User: The target is a tail assembly chaperone from Azospirillaceae, possibly just one domain of it.
Target sequence: MGANVVIGGTDYPVPPMNFAALKAAWADIKGLPMLTDPVDQASAGIRIVAAALKSTAPDLTAEAIEQKLAATEFPALVSAVVGILRESGLIPTGEPIPQAGSSMTSTT
Starting nanobody, numbered straight along the chain: QVQLQESGGGLVQAGGSLRLSCAASGRTSSTYAMGWFRQAPGKEREFVAAVVELGGDTYYADSVKGRFTISRDNAKNTVFLQMNSLKPEDTAVYYCAGNRGLTGVGLSSSYDYWGKGTQVTVSS
Structures and outcomes here are all computed, not measured, and may not reflect real binding. The starting design is the first template, meaning the best design so far. In trial 1 it takes S29N in CDR1, L54S in CDR2 and L107S in CDR3. Does that cost us anything in predicted binding to the target?

Reply: Yes, a great deal of predicted binding is lost, so the template stays as it is. In the template, binder Leu54 sits against target Ile29, Leu90 and Ile91, binder Leu107 against target Thr36, and binder Ser29 against target Gly94. With all three changed, the model can't place the binder reliably. A likely reason is that serine is too small and polar to replace leucine against those greasy target residues, though the trial can't separate the three changes.

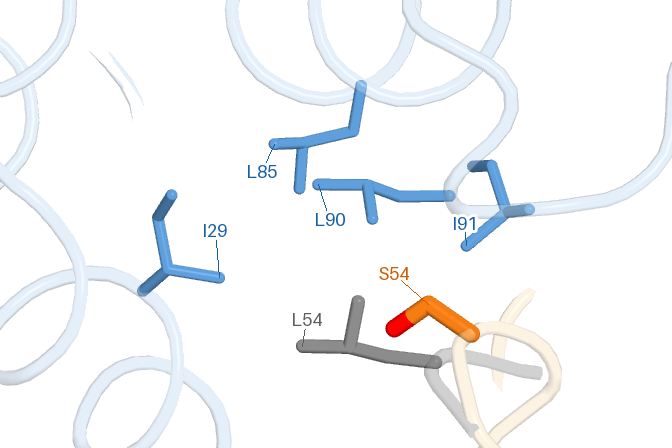
L54S, old side chain gray and new one orange, laid onto the earlier pose near target Ile29, Leu85, Leu90 and Ile91 in blue. In every panel, a dashed line is a polar contact in that particular model; the description keeps to bonds found in a majority of the models.

User: Trial 2 puts Y32S in CDR1 together with L102S in CDR3. Is the pair deleterious to predicted binding?

Reply: Yes, deleterious by a plain margin, and the template is kept. Binder Tyr32 and Leu102 both cover target Val82 and Ile91, and Tyr32 also hydrogen-bonds to target Arg86. The model finds no dependable placement for the double serine variant. Presumably two small polar side chains leave that nonpolar patch poorly covered.

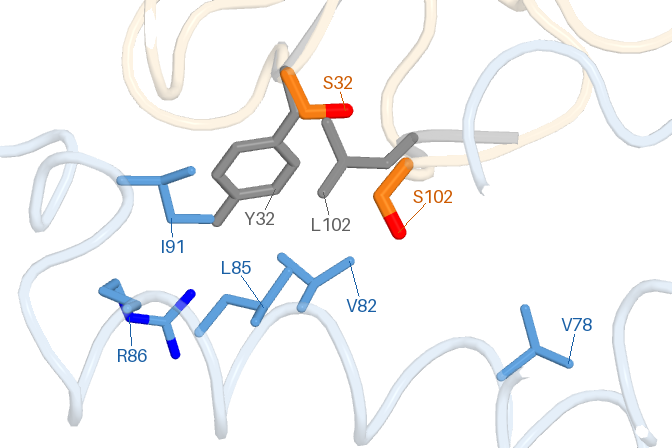
L102S and Y32S laid onto the earlier pose, with target Val82, Arg86 and Ile91 among the residues drawn.

User: quick q on trial 3: do D57N in CDR2 and V105E and L107N in CDR3 make the binder bind the target better, as predicted?

Reply: No, it is predicted to bind far worse, and the template doesn't change. Binder Asp57 forms a salt bridge with target Lys30. Binder Val105 rests on target Pro33 and pairs with it backbone to backbone, while Leu107 touches target Thr36. None of this survives in a pose the model trusts. V105E may be the most awkward of the three, since it sets a charged side chain against nonpolar Pro33, but that is an inference from a combined result.

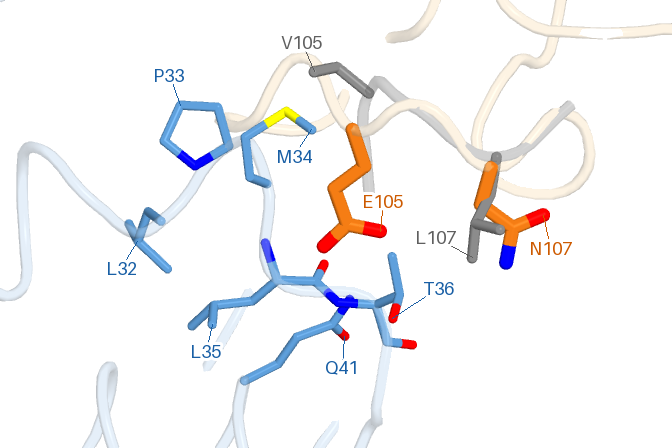
V105E and L107N laid onto the earlier pose, near target Pro33, Leu35 and Thr36.

User: Trial 4 has L54I and Y59L in CDR2 and L107R in CDR3. If these were the only differences from the template, would predicted binding remain the same?

Reply: No, it would decrease sharply, so the template stands. Binder Tyr59 uses its side chain to hydrogen-bond to the backbone of target Lys30, and it also lies against target Pro33 and Met34. Leu54 and Leu107 hold the contacts already described. The prediction keeps no reliable version of any of them. One plausible cause is L107R, which puts a long, charged side chain where a compact nonpolar one sat.

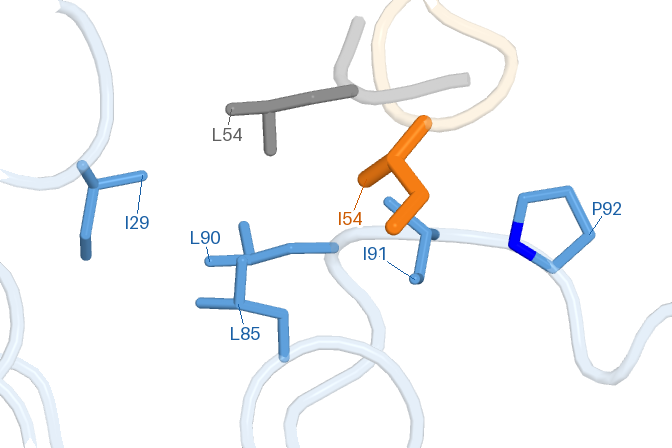
L54I laid onto the earlier pose, near target Ile29, Leu90 and Ile91.

User: In trial 5, S29A changes CDR1 while L102W and L107Y change CDR3. Does that leave predicted binding intact?

Reply: No, it impairs it badly, and the template is retained. The contacts of binder Ser29 with target Gly94, Leu102 with target Val82 and Ile91, and Leu107 with target Thr36 all lose their dependable placement. Tryptophan and tyrosine are much bulkier than leucine, so crowding is a reasonable guess.

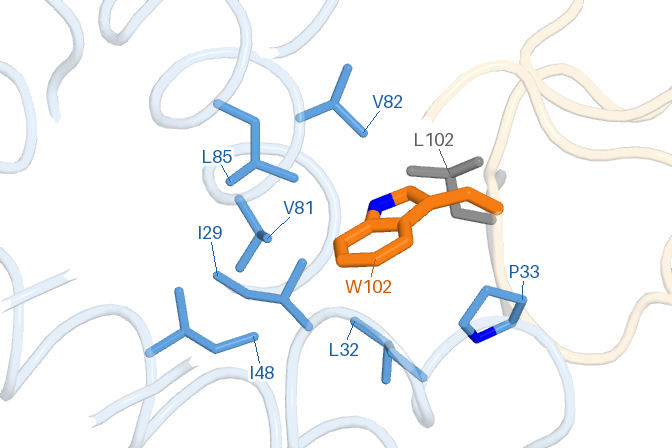
L102W, with target Leu32, Val82 and Leu85 among the residues drawn.

User: Trial 6 changes two neighbors in CDR3, T103I and G104I. Is that neutral as far as predicted binding goes?

Reply: No, it's strongly detrimental in the prediction, and the template is unchanged. Binder Thr103 touches target Leu32 and Gln41. Binder Gly104 pairs through its backbone with the backbones of target Pro33 and Leu35. Glycine has no side chain, so a branched isoleucine there probably gets in the way of that close pairing. T103I could contribute too.

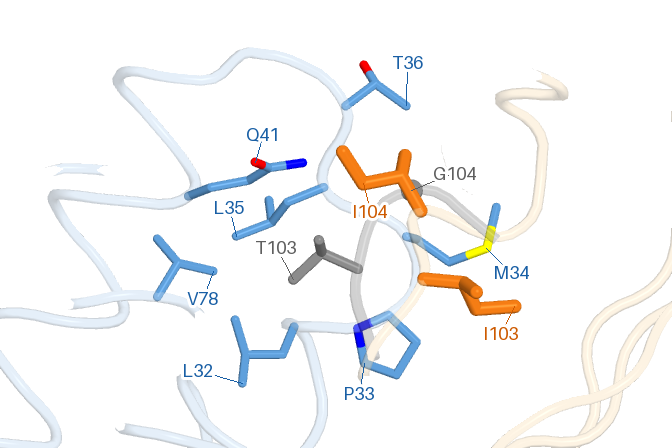
G104I and T103I laid onto the earlier pose, near target Leu32, Pro33, Leu35 and Gln41.

User: Trial 7 takes L54I in CDR2 with L102I and G104T in CDR3. Does it cost us any predicted binding?

Reply: Yes, a large amount, and the template carries on as before. Leu54 and Leu102 become isoleucine, a side chain of the same size but a different shape. G104T again adds bulk where the binder's backbone meets target Pro33 and Leu35, which makes it the likelier culprit. The model has no trustworthy pose for the combination.

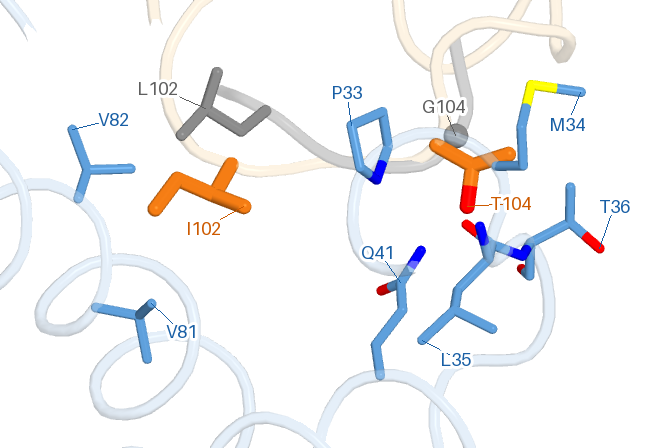
L102I and G104T laid onto the earlier pose, near target Pro33, Leu35 and Val82.

User: Trial 8 swaps two tyrosines for lysine, Y32K in CDR1 and Y59K in CDR2. Is that deleterious to predicted binding?

Reply: Yes, severely, so the template stays. Binder Tyr32 sits by target Arg86, and Tyr59 by target Lys30. Lysine would bring positive charge close to residues that are already positive, and repulsion is a sensible explanation for the failure to find a stable placement.

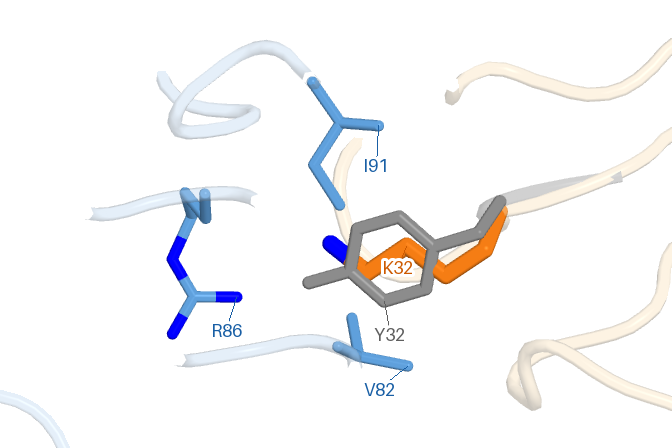
Y32K laid onto the earlier pose, near target Val82, Arg86 and Ile91.

User: quick q on trial 9: do E53D in CDR2 and L102I and V105A in CDR3 make the binder bind better in the prediction?

Reply: Yes, predicted binding goes up plainly, and all three changes join the template. Binder Glu53 had only passing contact with the target, whereas Asp53 settles on target Pro92. Ile102 keeps target Val82 but drops Ile91. Ala105 keeps both its backbone pairing and its contact with target Pro33. The pose shifts, and Leu54 gains target Pro33. These modest contact changes don't show which edit brings the benefit.

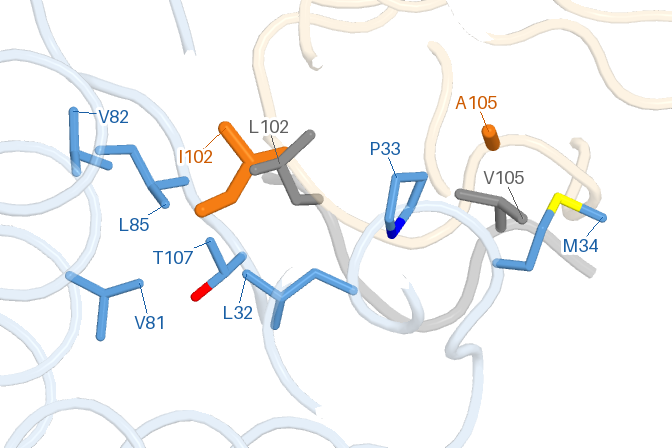
L102I and V105A, with target Leu32, Pro33 and Val82 among the residues drawn.

User: On that new template, trial 10 makes T31I in CDR1 and D53F and L54I in CDR2. If these were the only differences, would predicted binding remain the same?

Reply: No, it would decrease plainly, and the template from trial 9 is kept. Residue 31 has no lasting target contact before or after. Phe53 loses the touch on target Pro92, and Ile54 keeps only target Ile91, where Leu54 also reached Ile29, Pro33 and Leu90. The shifted pose simply covers less of the nonpolar surface, which probably explains the drop.

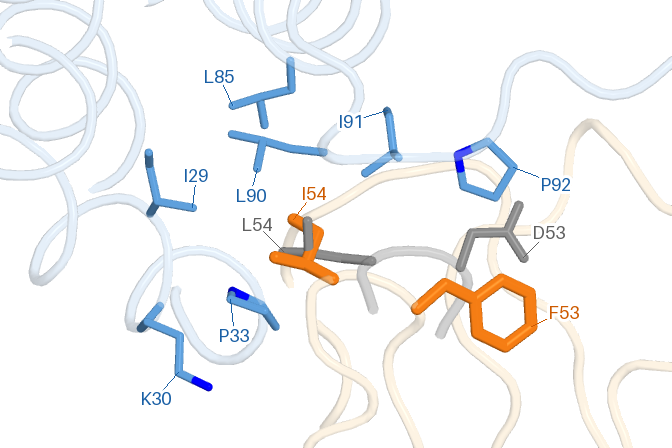
L54I and D53F, with target Ile29, Pro33, Leu90 and Ile91 among the residues drawn.

User: Trial 11 is all in CDR2: V52T, D53W and Y59H. Does it leave predicted binding intact?

Reply: Yes, and it improves it plainly, so all three are carried forward. Binder Trp53 now covers target Ile29, Leu32, Pro33, Leu85, Leu90 and Ile91, where Asp53 touched only Pro92. Thr52 stays on target Pro33, and His59 keeps target Met34 but not Pro33. As the pose shifts, Leu54 moves off Pro33, Leu90 and Ile91 and onto target Trp26 and Lys30. The large aromatic surface of tryptophan suits this greasy patch and may drive the gain, though the three changes arrive together.

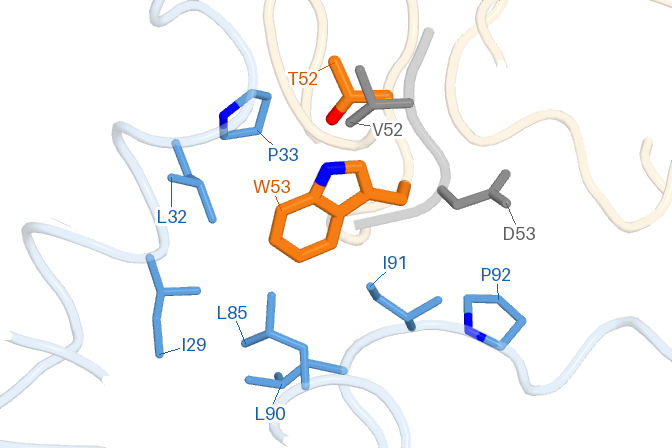
D53W and V52T, near target Ile29, Pro33, Leu85 and Ile91.

User: Trial 12 sets R27K and Y32I in CDR1 and L54F in CDR2. Is it a neutral change as far as predicted binding goes?

Reply: Yes, about neutral, so the template from trial 11 remains. Binder Arg27 had only a faint contact with target Glu95, and Lys27 has none that lasts. Ile32 gives up Tyr32's hydrogen bond to target Arg86 and its contact with Ile91, resting on target Pro92 instead. Phe54 keeps target Trp26 and Lys30 and adds Ile29, while Ile102 picks up Val81 and Leu85. The gains and losses may roughly cancel.

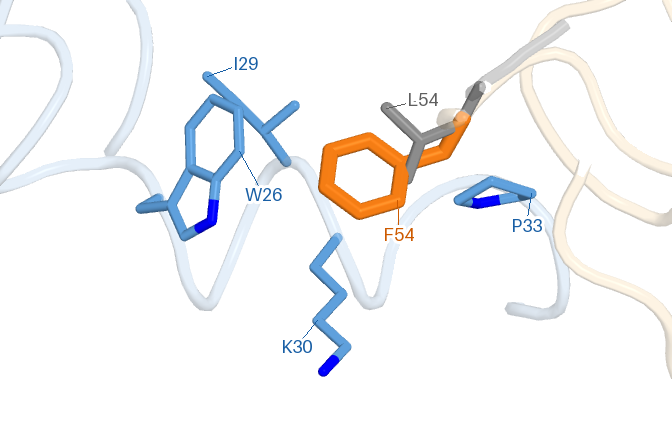
L54F, near target Trp26, Ile29 and Lys30.

User: Trial 13 combines Y32A in CDR1 with T103D and G106E in CDR3. Does it cost us any predicted binding?

Reply: Yes, the predicted loss is large, and the template holds. Binder Tyr32 contacts target Arg86 and Ile91, Thr103 touches target Leu32 and Gln41 and hydrogen-bonds to Gln41, and Gly106 only grazes target Met34. The variant has no pose the model stands behind. Alanine is probably too small to cover what tyrosine did, but the two new acidic residues could matter as much.

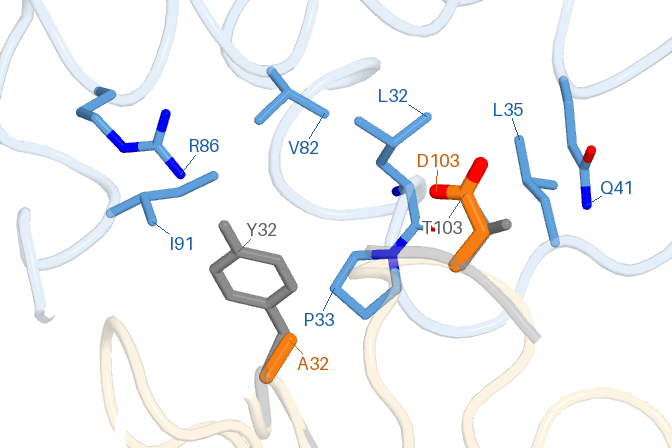
T103D and Y32A laid onto the earlier pose, near target Leu32, Gln41, Arg86 and Ile91.

User: Trial 14 has Y32F in CDR1, T52L in CDR2 and I102P in CDR3. Is it deleterious to predicted binding?

Reply: Yes, strongly, and the template is untouched. Yet many contacts persist. Phe32 lies on target Val82 and Ile91 without the hydrogen bond to Arg86, Leu52 touches Pro33 and Met34, and binder Asp57 regains its salt bridge with target Lys30. Pro102 keeps Val82 but loses Leu32. The contacts don't account for so large a drop. Proline's rigid backbone could be straining the loop, but that is only a guess.

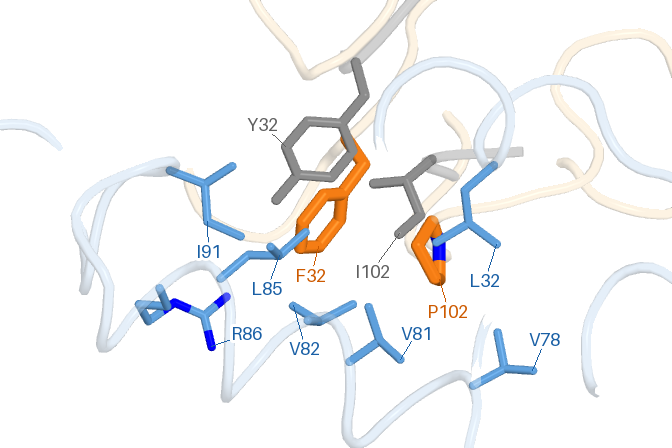
I102P and Y32F, with target Leu32, Val82, Arg86 and Ile91 among the residues drawn.

User: quick q on trial 15: do S29E and S30R in CDR1 and L107P in CDR3 improve predicted binding?

Reply: No, it is predicted to bind far worse, so the template stays put. Binder Ser29 rests on target Gly94, Ser30 has no steady contact, and Leu107 touches target Thr36. In the variant, none is placed with any certainty. Glu29 would put negative charge close to target Glu95, next to Gly94, so repulsion may play a part alongside the loss of Leu107.

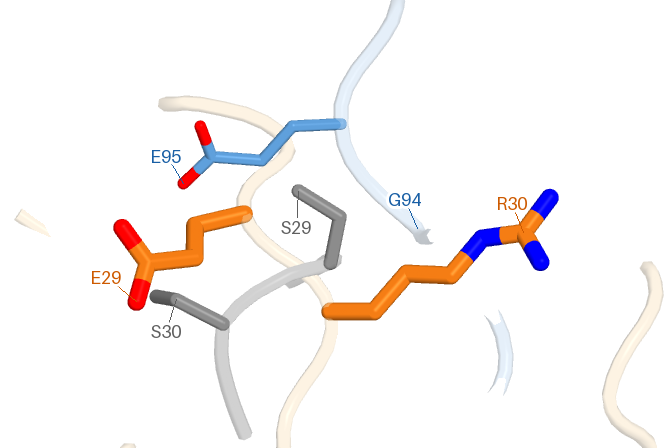
S29E and S30R laid onto the earlier pose, near target Gly94 and Glu95.

User: Trial 16 changes only CDR1, with T31I and Y32M. If these were the only differences from the template, would predicted binding remain the same?

Reply: No, it would increase plainly, and both changes enter the template. Ile31, like Thr31, makes no lasting contact with the target. Met32 keeps target Ile91 but gives up Tyr32's hydrogen bond to Arg86. Methionine's flexible, nonpolar side chain suits Ile91, yet the contacts alone don't explain why the prediction improves, or how the two changes share the credit.

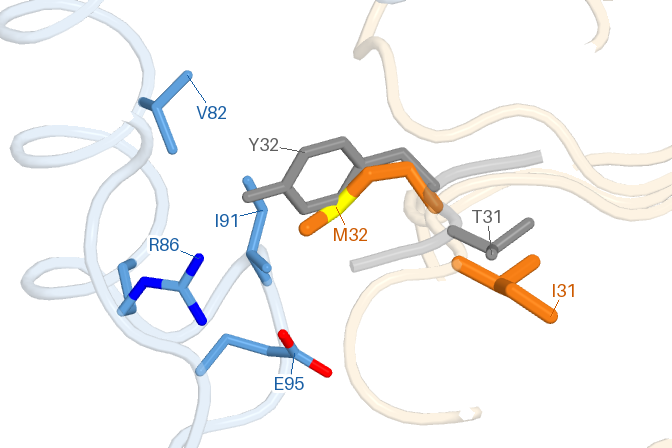
Y32M and T31I, near target Val82, Arg86, Ile91 and Glu95.

User: Trial 17 returns two positions to their starting residues, M32Y in CDR1 and I102L in CDR3, and adds G56D in CDR2. Does it leave predicted binding intact?

Reply: No, it impairs it plainly, and the template from trial 16 is kept. Tyr32 and Leu102 each come near several target residues, including Val82, but hold none firmly, whereas Met32 was settled on target Ile91 and Ile102 on Leu32 and Val82. Residue 56 has no steady contact either way. Looser nonpolar packing is the likely reason.

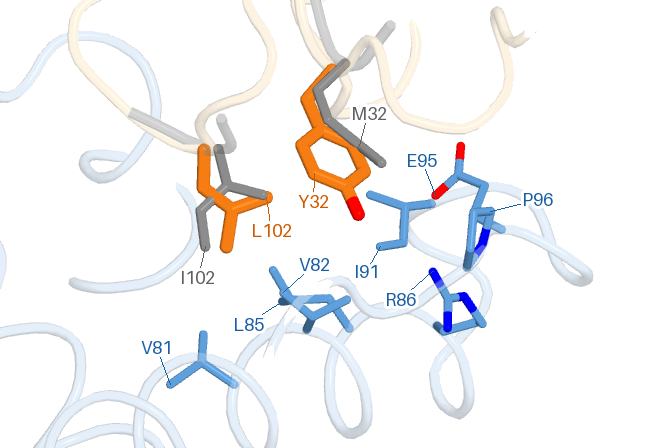
I102L and M32Y, with target Val82, Leu85, Arg86 and Ile91 among the residues drawn.

User: Trial 18 puts N99L, G104N and S110V into CDR3. Is that neutral for predicted binding?

Reply: No, it's heavily detrimental in the prediction, and the template stays. Binder Asn99 and Ser110 make no steady contact with the target, but Gly104 holds the backbone pairing with target Pro33 and Leu35. Asparagine adds a side chain at that close approach, which probably disrupts it, and the model reaches no convincing pose.

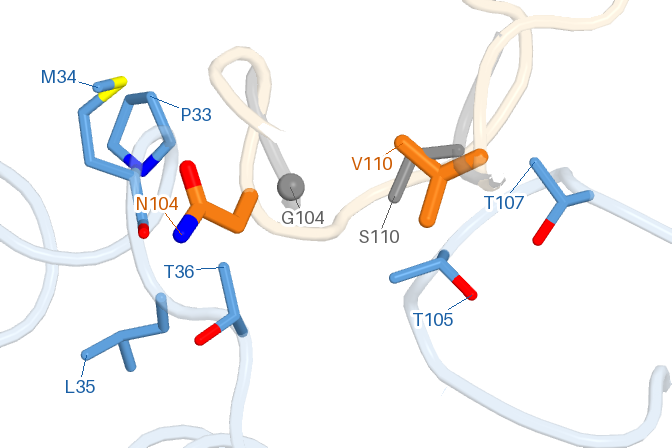
G104N and S110V laid onto the earlier pose, with target Pro33, Leu35 and Thr36 among the residues drawn.

User: Trial 19 pairs S30R in CDR1 with G104F in CDR3. Does it cost us any predicted binding?

Reply: Yes, a large loss is predicted, and the template survives. Binder Ser30 makes no lasting contact, while Gly104 has the same backbone pairing as before. Phenylalanine is far bulkier than glycine, so crowding against target Pro33 and Leu35 is the natural inference. S30R can't be cleared, though.

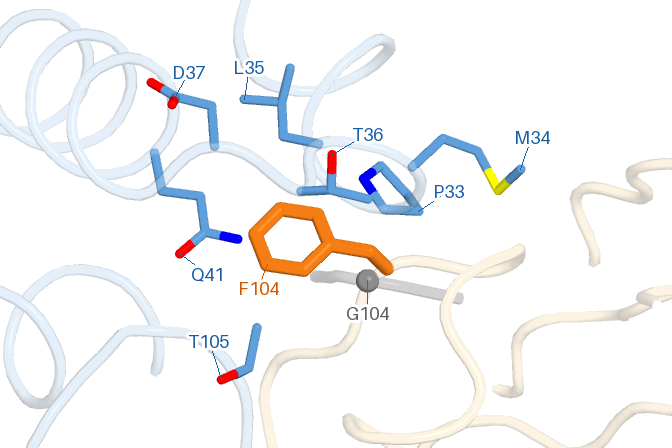
G104F laid onto the earlier pose, near target Pro33, Leu35 and Gln41.

User: Which design is best overall, then?

Reply: The template from trial 16. It carries T31I, Y32M, V52T, E53W, Y59H, L102I and V105A relative to the start, and its predicted binding is far better.
Final design: QVQLQESGGGLVQAGGSLRLSCAASGRTSSIMAMGWFRQAPGKEREFVAAVTWLGGDTHYADSVKGRFTISRDNAKNTVFLQMNSLKPEDTAVYYCAGNRGITGAGLSSSYDYWGKGTQVTVSS

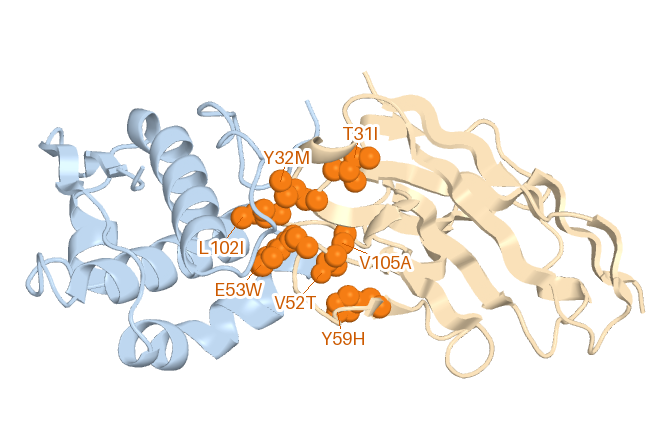
The whole final complex, target pale blue and binder pale orange, with the side chains that differ from the start as orange spheres.

User: So what does this target want from a binder?

Reply: The predictions favor a nonpolar face on the binder, with CDR3 lying close along the target's backbone.

Binder position 104 gives the most consistent lesson. Keep glycine, because isoleucine, threonine, asparagine and phenylalanine all appear in trials with large losses, although never alone. Next to it, Ala105 keeps the backbone pairing with target Pro33, and a charged glutamate there is best avoided. Thr103 suits target Leu32 and Gln41, and neither isoleucine nor aspartate fares well in its place.

At position 53, tryptophan covers the broad patch from target Ile29 to Ile91. Being aromatic isn't enough, since phenylalanine made no steady contact there in an earlier pose. Position 54 favors leucine. Phenylalanine comes out about even, while serine and isoleucine appear only in losing sets.

Position 32 favors a nonpolar side chain that reaches target Ile91, with methionine in the best design. Serine, alanine and lysine all sit in losing combinations. Position 102 favors isoleucine against target Leu32 and Val82, and serine, tryptophan and proline are poor bets. Leu107, beside target Thr36, is worth leaving alone, since all five replacements came with large losses. So is Ser29, where three did.

Most of these changes were tried in company, so the position lessons are leanings, not isolated effects. What to avoid is clearer: bulk at 104, small polar residues on the greasy patch, and positive charge near target Lys30 and Arg86.